Side-chain swaps in a minibinder against YbeY

The target is the endoribonuclease YbeY from Gammaproteobacteria.

Target sequence: MLDLQIESASTSIPAKTDIERFIVAALAAVDHPSDTELTIRIVDKTESAQLNKQYRQKDKATNVLSFPSTIPKEMNIQFLGDLVICAPILEAEAVEQGKTLSAHWAHICVHGCLHLLGYDHTEDNEAEIMEAIETRVLVAMGFSPPYTPA

Starting binder sequence: MSRRESLEELEEIAEELREIRDSEEFREGIRDPEGRVRYLRELKRIRREFFEVYRRVRRASRGRPLEDPELFERKMEVARIYQELRDAIERAAQ

Structure prediction before any mutation:
Amino acid sequence: MLDLQIESASTSIPAKTDIERFIVAALAAVDHPSDTELTIRIVDKTESAQLNKQYRQKDKATNVLSFPSTIPKEMNIQFLGDLVICAPILEAEAVEQGKTLSAHWAHICVHGCLHLLGYDHTEDNEAEIMEAIETRVLVAMGFSPPYTPA
Amino acid sequence: MSRRESLEELEEIAEELREIRDSEEFREGIRDPEGRVRYLRELKRIRREFFEVYRRVRRASRGRPLEDPELFERKMEVARIYQELRDAIERAAQ
């Protein structure tokens, strides 16, 4: 279940049902329960930069920030946490990378969801695992592989 | 939701759980399968109530992960009592 908070002036944000489809696909790829909940907050550059500076010590906007759940595990609640996605940055990246906007939204949503699930791409071996999952999910949804040359 | 409102709602949830824990009705009710099903359903409802409070707090914080220490302690208290009740039901089923 998706709690979607739109706080961006962008007119090119995907429909909630499309974003839900991206998230459900990512959860299914790693055998995570499909009734898992998360929040996605879609923002503009000012809020993205404020959060990135406050929590990551980087004074700039970024495409996605992830904030894992802090619910005590004893409650046995399937909530991953929050993603904060900066719509204008996704738009610029799609143009720069020669991707359709829908493909780039799908990739960033899947990427952020995997981060909330504990995947990381800081080390080469971890990056291979995470990127393989992202590729399988996107291809299964009908998008081009995200890491192959255009 | 204000900090004061959040603390009050979490305390109300903890009080509801303590009331069940300390009641003779609960102790007697979980001795049979019908009572155990009833209390599991009640715990599921209370768990959902807790989650809705938690979500409202996170929404008001605009995705910030930092938590007030009192809010943290209240969440942990709810979780401890919830687990005690789950354990009691499980033991009664054996």

All structures and outcomes here are computed predictions, plausible but untested by experiment.

The first candidate is R59->L/R64->H/A79->L. Binder R59 forms a salt bridge with target D3, R64 lies against target Y55, and A79 against target P72 and M75. Predicted affinity falls sharply. The model cannot place the binder reliably, so the lost charges and added bulk at 79 are only suspects.

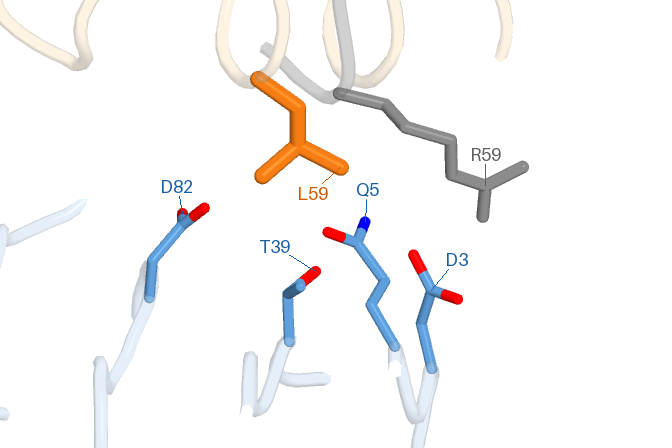
R59->L overlaid on the earlier pose near target D3 and Q5, with the old side chain gray, the new one orange and target residues blue. Each close-up shows one of several predicted models, with close polar atoms joined by dashes; the text goes by what most predictions agree on, which may be fewer bonds.

Y54->G/R58->Y changes two residues on binder helix 3. Y54 hydrogen-bonds to target T70 and rests on I71 and F79, while R58 bonds to the target's F67 backbone and pairs with D82. The modelled interaction gets much weaker, with no dependable pose. Glycine and tyrosine probably cannot rebuild that network.

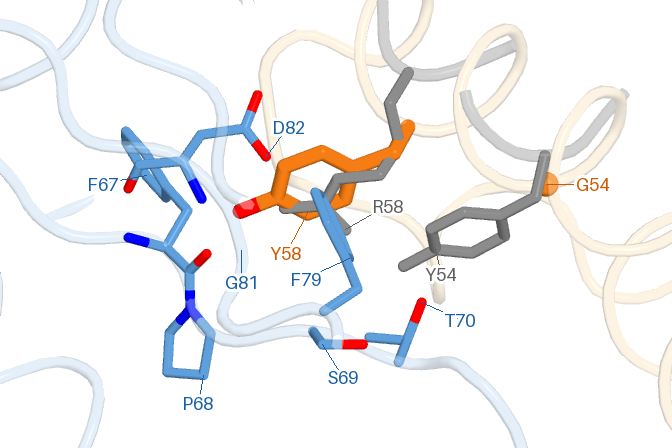
Y54->G/R58->Y overlaid on the earlier pose, with target F67, T70, F79 and D82.

F51->L/R58->Q/A79->R revisits two positions and alters F51, which lies among target E37, I71, I77 and F79. This candidate is predicted to bind far more weakly. Its placement is uncertain, and any of the swaps could be responsible.

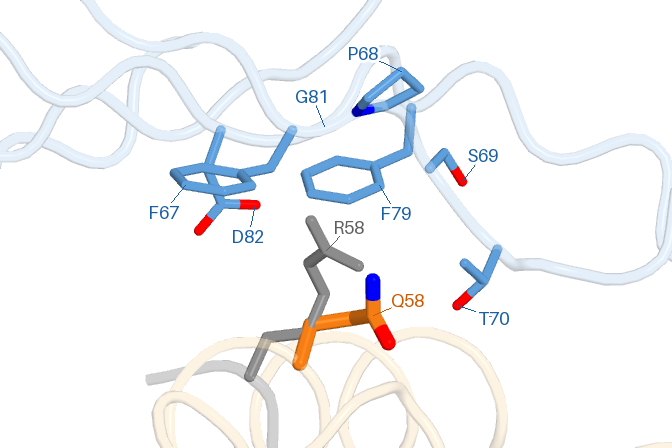
R58->Q overlaid on the earlier pose, with target F67, F79 and D82.

In R47->H/R55->M, the first arginine touches target M75, I77 and the N76 backbone, and the second pairs with target E37. Predicted affinity drops steeply and no clear pose emerges, perhaps because both polar links are disturbed.

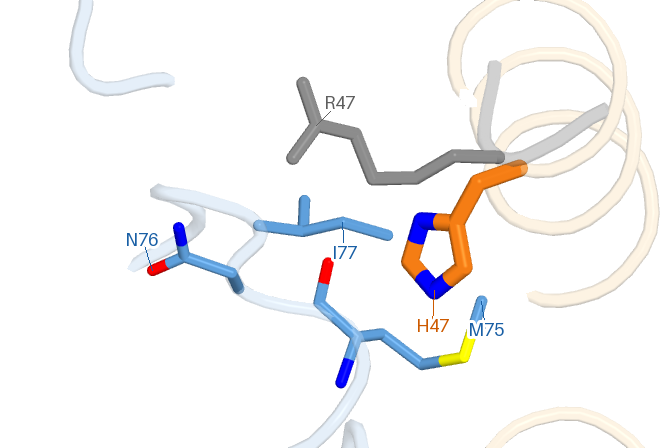
R47->H overlaid on the earlier pose beside target M75, N76 and I77.

R47->Q/V78->F/Y82->L replaces three binder residues that all touch target M75. The modelled interaction weakens greatly. There is no reliable structure, but the larger side chain at 78 may crowd the methionine.

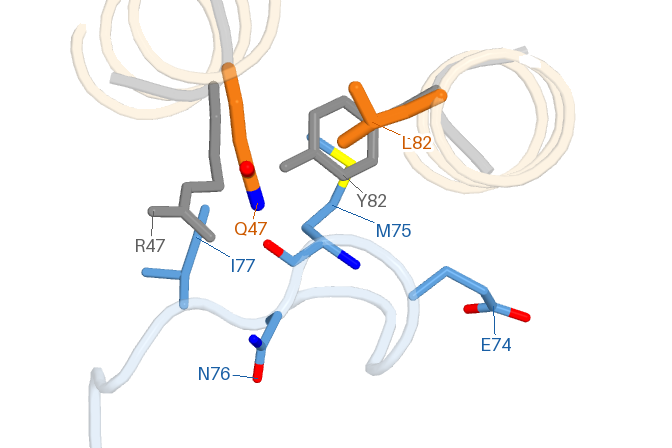
R47->Q/Y82->L overlaid on the earlier pose, with target E74 through I77.

R47->L/Y54->S changes the binder's contacts with target M75 to I77 and with T70, I71 and F79. Much weaker binding is predicted, without a settled pose. Leucine has no side-chain hydrogen bond to offer, and serine may be too short.

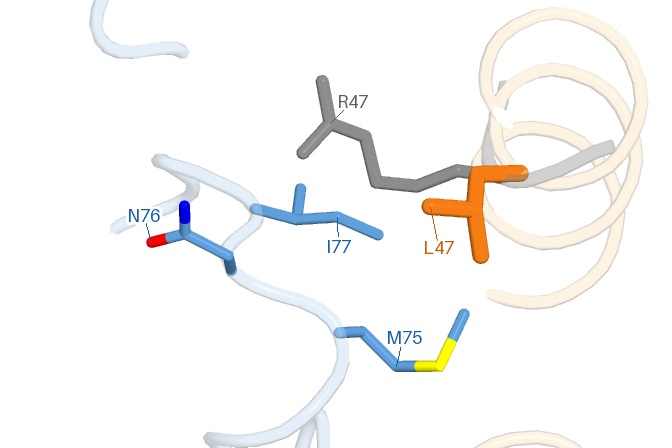
R47->L overlaid on the earlier pose beside target M75, N76 and I77.

R58->T/E67->T replaces the arginine paired with target D82 and a loop glutamate bonded to target T70. Predicted affinity falls. The pose is again doubtful; threonine presumably lacks the reach and charge of either residue.

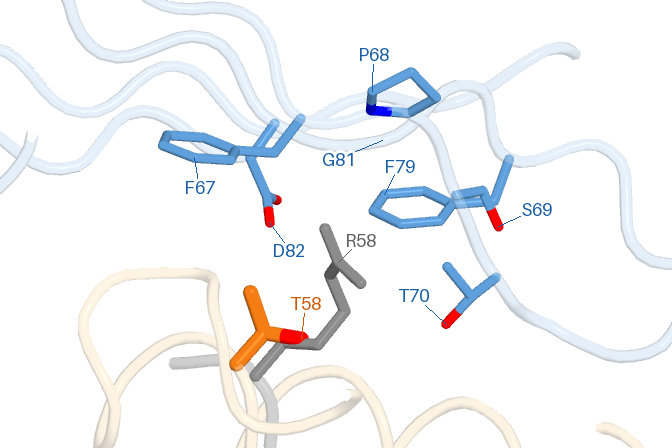
R58->T with target F67, F79 and D82.

Next is R47->Q/G63->Y/Y82->F. Binder R47 and Y82 touch target M75, while G63, in the loop, only grazes target F67 and D82. Predicted affinity rises sharply, and this becomes the baseline. Q47 hydrogen-bonds to the target backbone at M75 and N76, F82 stays on M75, and Y63 lies across target R41, F67, D82 and V84. Filling the space beside the glycine is an attractive explanation, though no swap is isolated. Q47 also appeared in an earlier losing candidate, so its companions evidently matter.

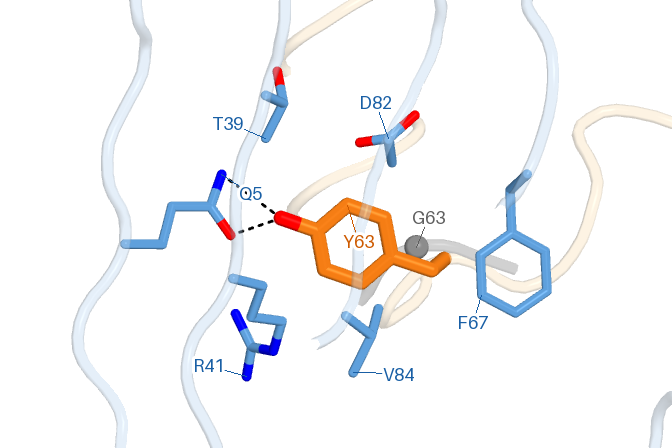
G63->Y with target R41, F67, D82 and V84.

Y54->E/R64->M replaces the ring against target T70, I71 and F79, and a loop residue whose backbone bonds to target Y55. Predicted affinity is essentially unchanged, and the baseline stays. E54 keeps only target I71, which binder F50 now also touches, and M64 skims target Y55. The contacts do not explain why losing those hydrogen bonds costs so little.

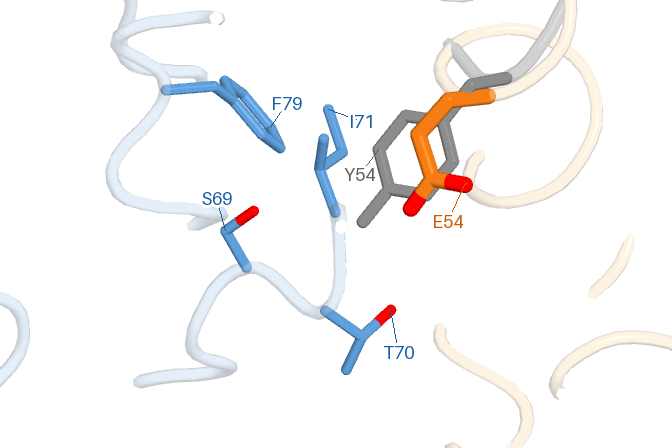
Y54->E with target T70, I71 and F79.

In E67->Q/A79->I, the glutamate hardly reaches target T70, while the alanine on helix 4 sits against target P72 and M75. The modelled interaction becomes far weaker, with no trustworthy pose. A branched side chain may not fit where alanine does.

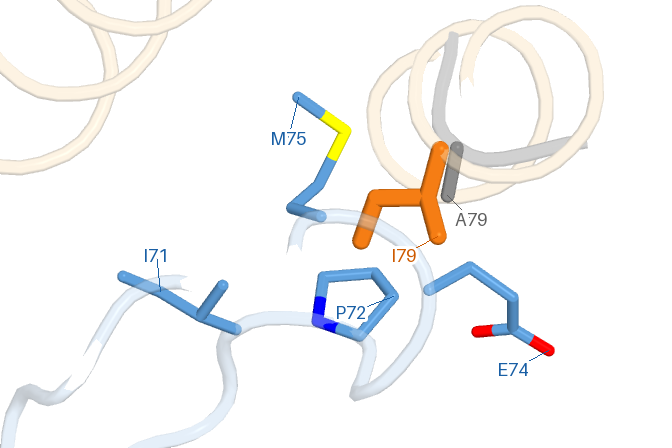
A79->I overlaid on the earlier pose near target P72 and M75.

L71->M/K75->F alters helix 4, where L71 has no steady target contact and K75 hydrogen-bonds to target T70. The candidate is predicted to bind more tightly, and both swaps are kept. M71 still has no steady partner and F75 just brushes target P72, so the benefit may be indirect: binder F50 and Y54 gain contacts with target I71, and R62 bonds to target Q54, although some other contacts go.

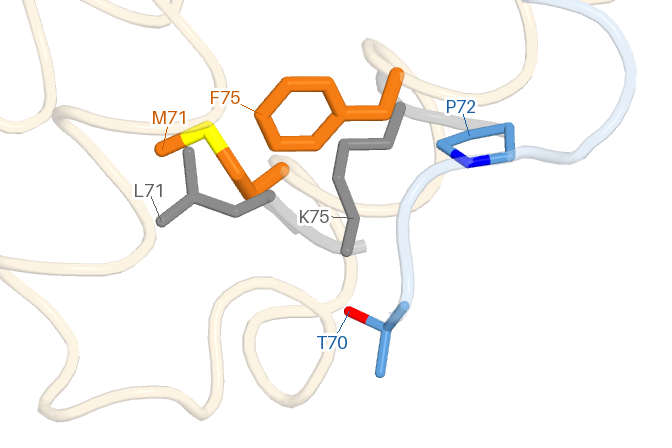
L71->M/K75->F with target T70 and P72.

Q47->F/F75->Q replaces the glutamine bonded to the target's M75 and N76 backbone, and the ring near target P72. Predicted affinity falls a long way. The binder docks differently, with F47 on target I71, P72 and M75 and Q75 just reaching T70. The lost hydrogen bonds may have held it in register.

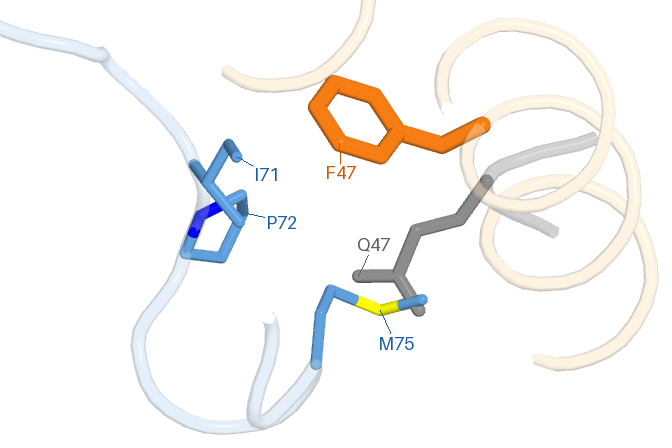
Q47->F with target I71, P72 and M75, the old binder overlaid on the new pose.

With F50->S/R62->K, the residues changed are a ring against target I71, P72 and M75 and an arginine bonded to target Q54 and Y55. The modelled interaction gets much weaker. S50 makes no steady contact, and binder Y54, A79 and F82 lose packing, suggesting that F50 supports a hydrophobic cluster. K62 keeps its backbone bond to target Y55 and touches L51, but loses Q54.

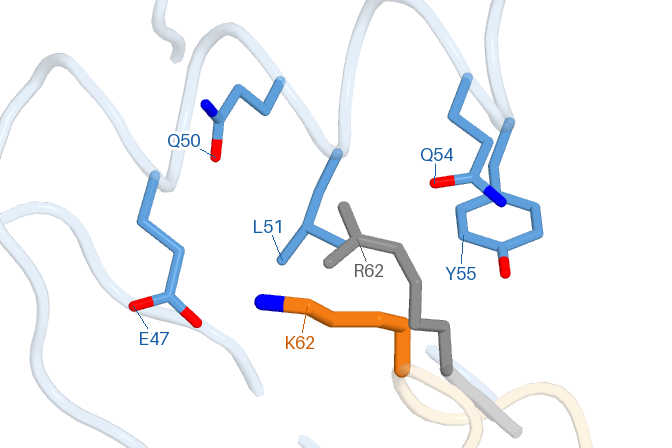
R62->K with target L51, Q54 and Y55.

Y63->N/M76->S changes the tyrosine now covering target L51, F67, D82 and V84, and a methionine on target P72. Binding is predicted to be far weaker. N63 hydrogen-bonds to target Q5 and D82, while S76 scarcely reaches P72. The new polar bonds apparently cannot repay the lost hydrophobic contact.

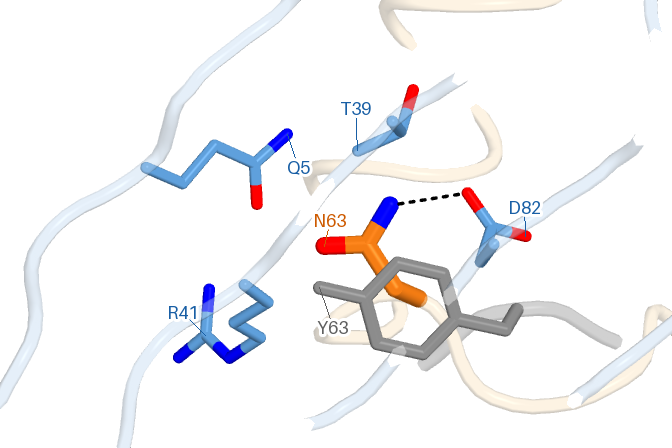
Y63->N with target Q5, R41 and D82, the old binder overlaid on the new pose.

In R55->K/L66->E, the arginine currently pairs with target D3 and the loop leucine touches target T70. The modelled interaction gets stronger, making this the baseline. K55 keeps the salt bridge, E66 hydrogen-bonds to T70, and binder R48 pairs with target E37. These gains plausibly outweigh binder E52 approaching the like-charged target D3.

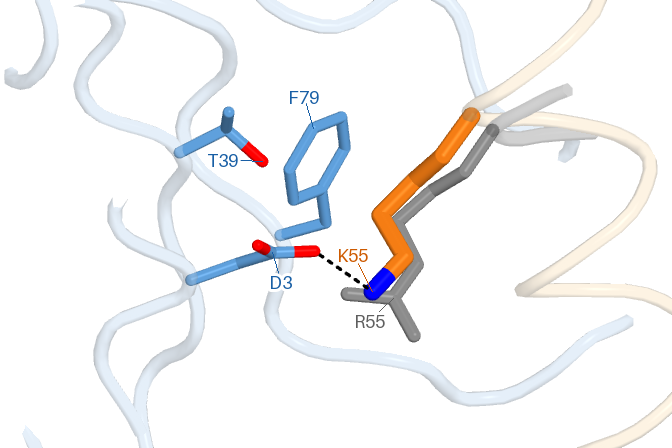
R55->K with target D3, T39 and F79.

F50->Q/F75->K/F82->Y replaces three rings: F50 on target I71 and M75, F75 at the edge of P72, and F82 on M75. Predicted affinity falls heavily, and the pose becomes uncertain. K75 and Y82 were compatible with docking in the starting binder, so suspicion rests mainly on the polar residue at 50.

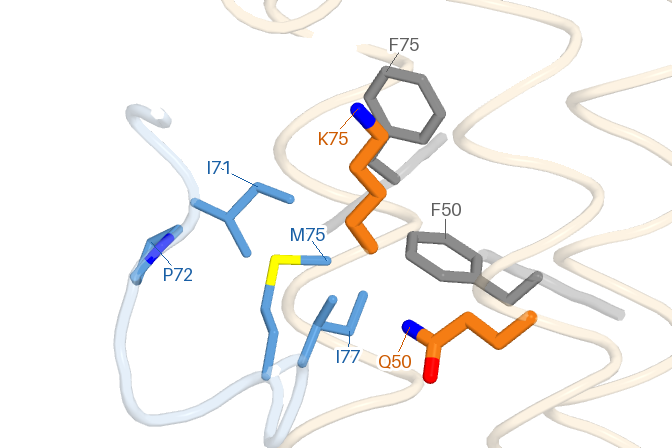
F50->Q/F75->K overlaid on the earlier pose, with target I71, P72 and M75.

K55->H/R62->I changes the lysine paired with target D3 and the arginine against target L51, Q54 and Y55. This candidate is predicted to bind more weakly. H55 touches D3 without a salt bridge, I62 keeps only its backbone bond to target Y55, and binder R48 loses target E37. Mostly neutral histidine and short isoleucine are probably poor substitutes for long, charged side chains here.

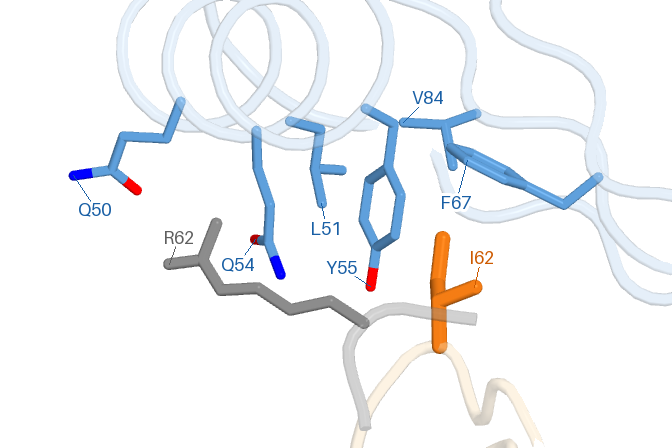
R62->I with target L51, Q54 and Y55.

The best design overall carries R47->Q/R55->K/G63->Y/L66->E/L71->M/K75->F/Y82->F. It is predicted to bind far more tightly than the start, with a confidently modelled interface.

Final sequence: MSRRESLEELEEIAEELREIRDSEEFREGIRDPEGRVRYLRELKRIQREFFEVYKRVRRASRYRPEEDPEMFERFMEVARIFQELRDAIERAAQ

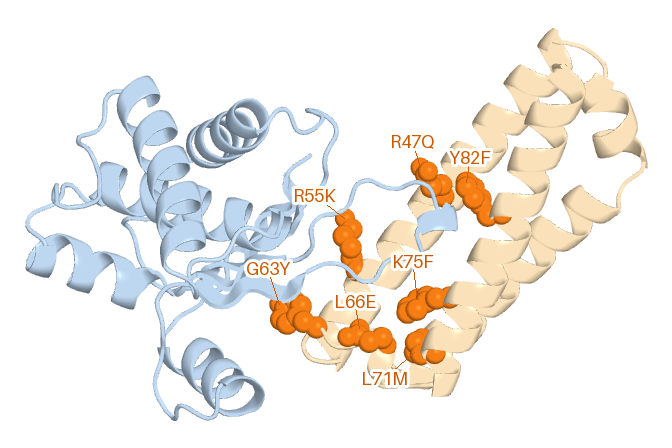
The final complex, with the target pale blue, the binder pale orange and side chains that differ from the start as orange spheres.

The predictions favor a hydrophobic cradle for the target's I71 to F79 loop, made of binder F50, F51, M76 and F82, with a small alanine at 79. Around it they favor hydrogen bonds to the target backbone from Q47 and R58, the latter also pairing with target D82. Binder Y54 and E66 bond to target T70, although one candidate tolerates glutamate at 54. In the binder loop, the preferred residues are a tyrosine at 63, over target F67 and V84, and an arginine at 62, reaching target Q54 and Y55. Positive charges at binder 48 and 55 complement target E37 and D3.

The swaps come in groups, so individual preferences remain inferences. Still, the predictions argue against polar residues at binder 50, bulk at 79, an aromatic ring at 47, small polar residues at 63 and 76, and giving up the arginines at 58 and 62.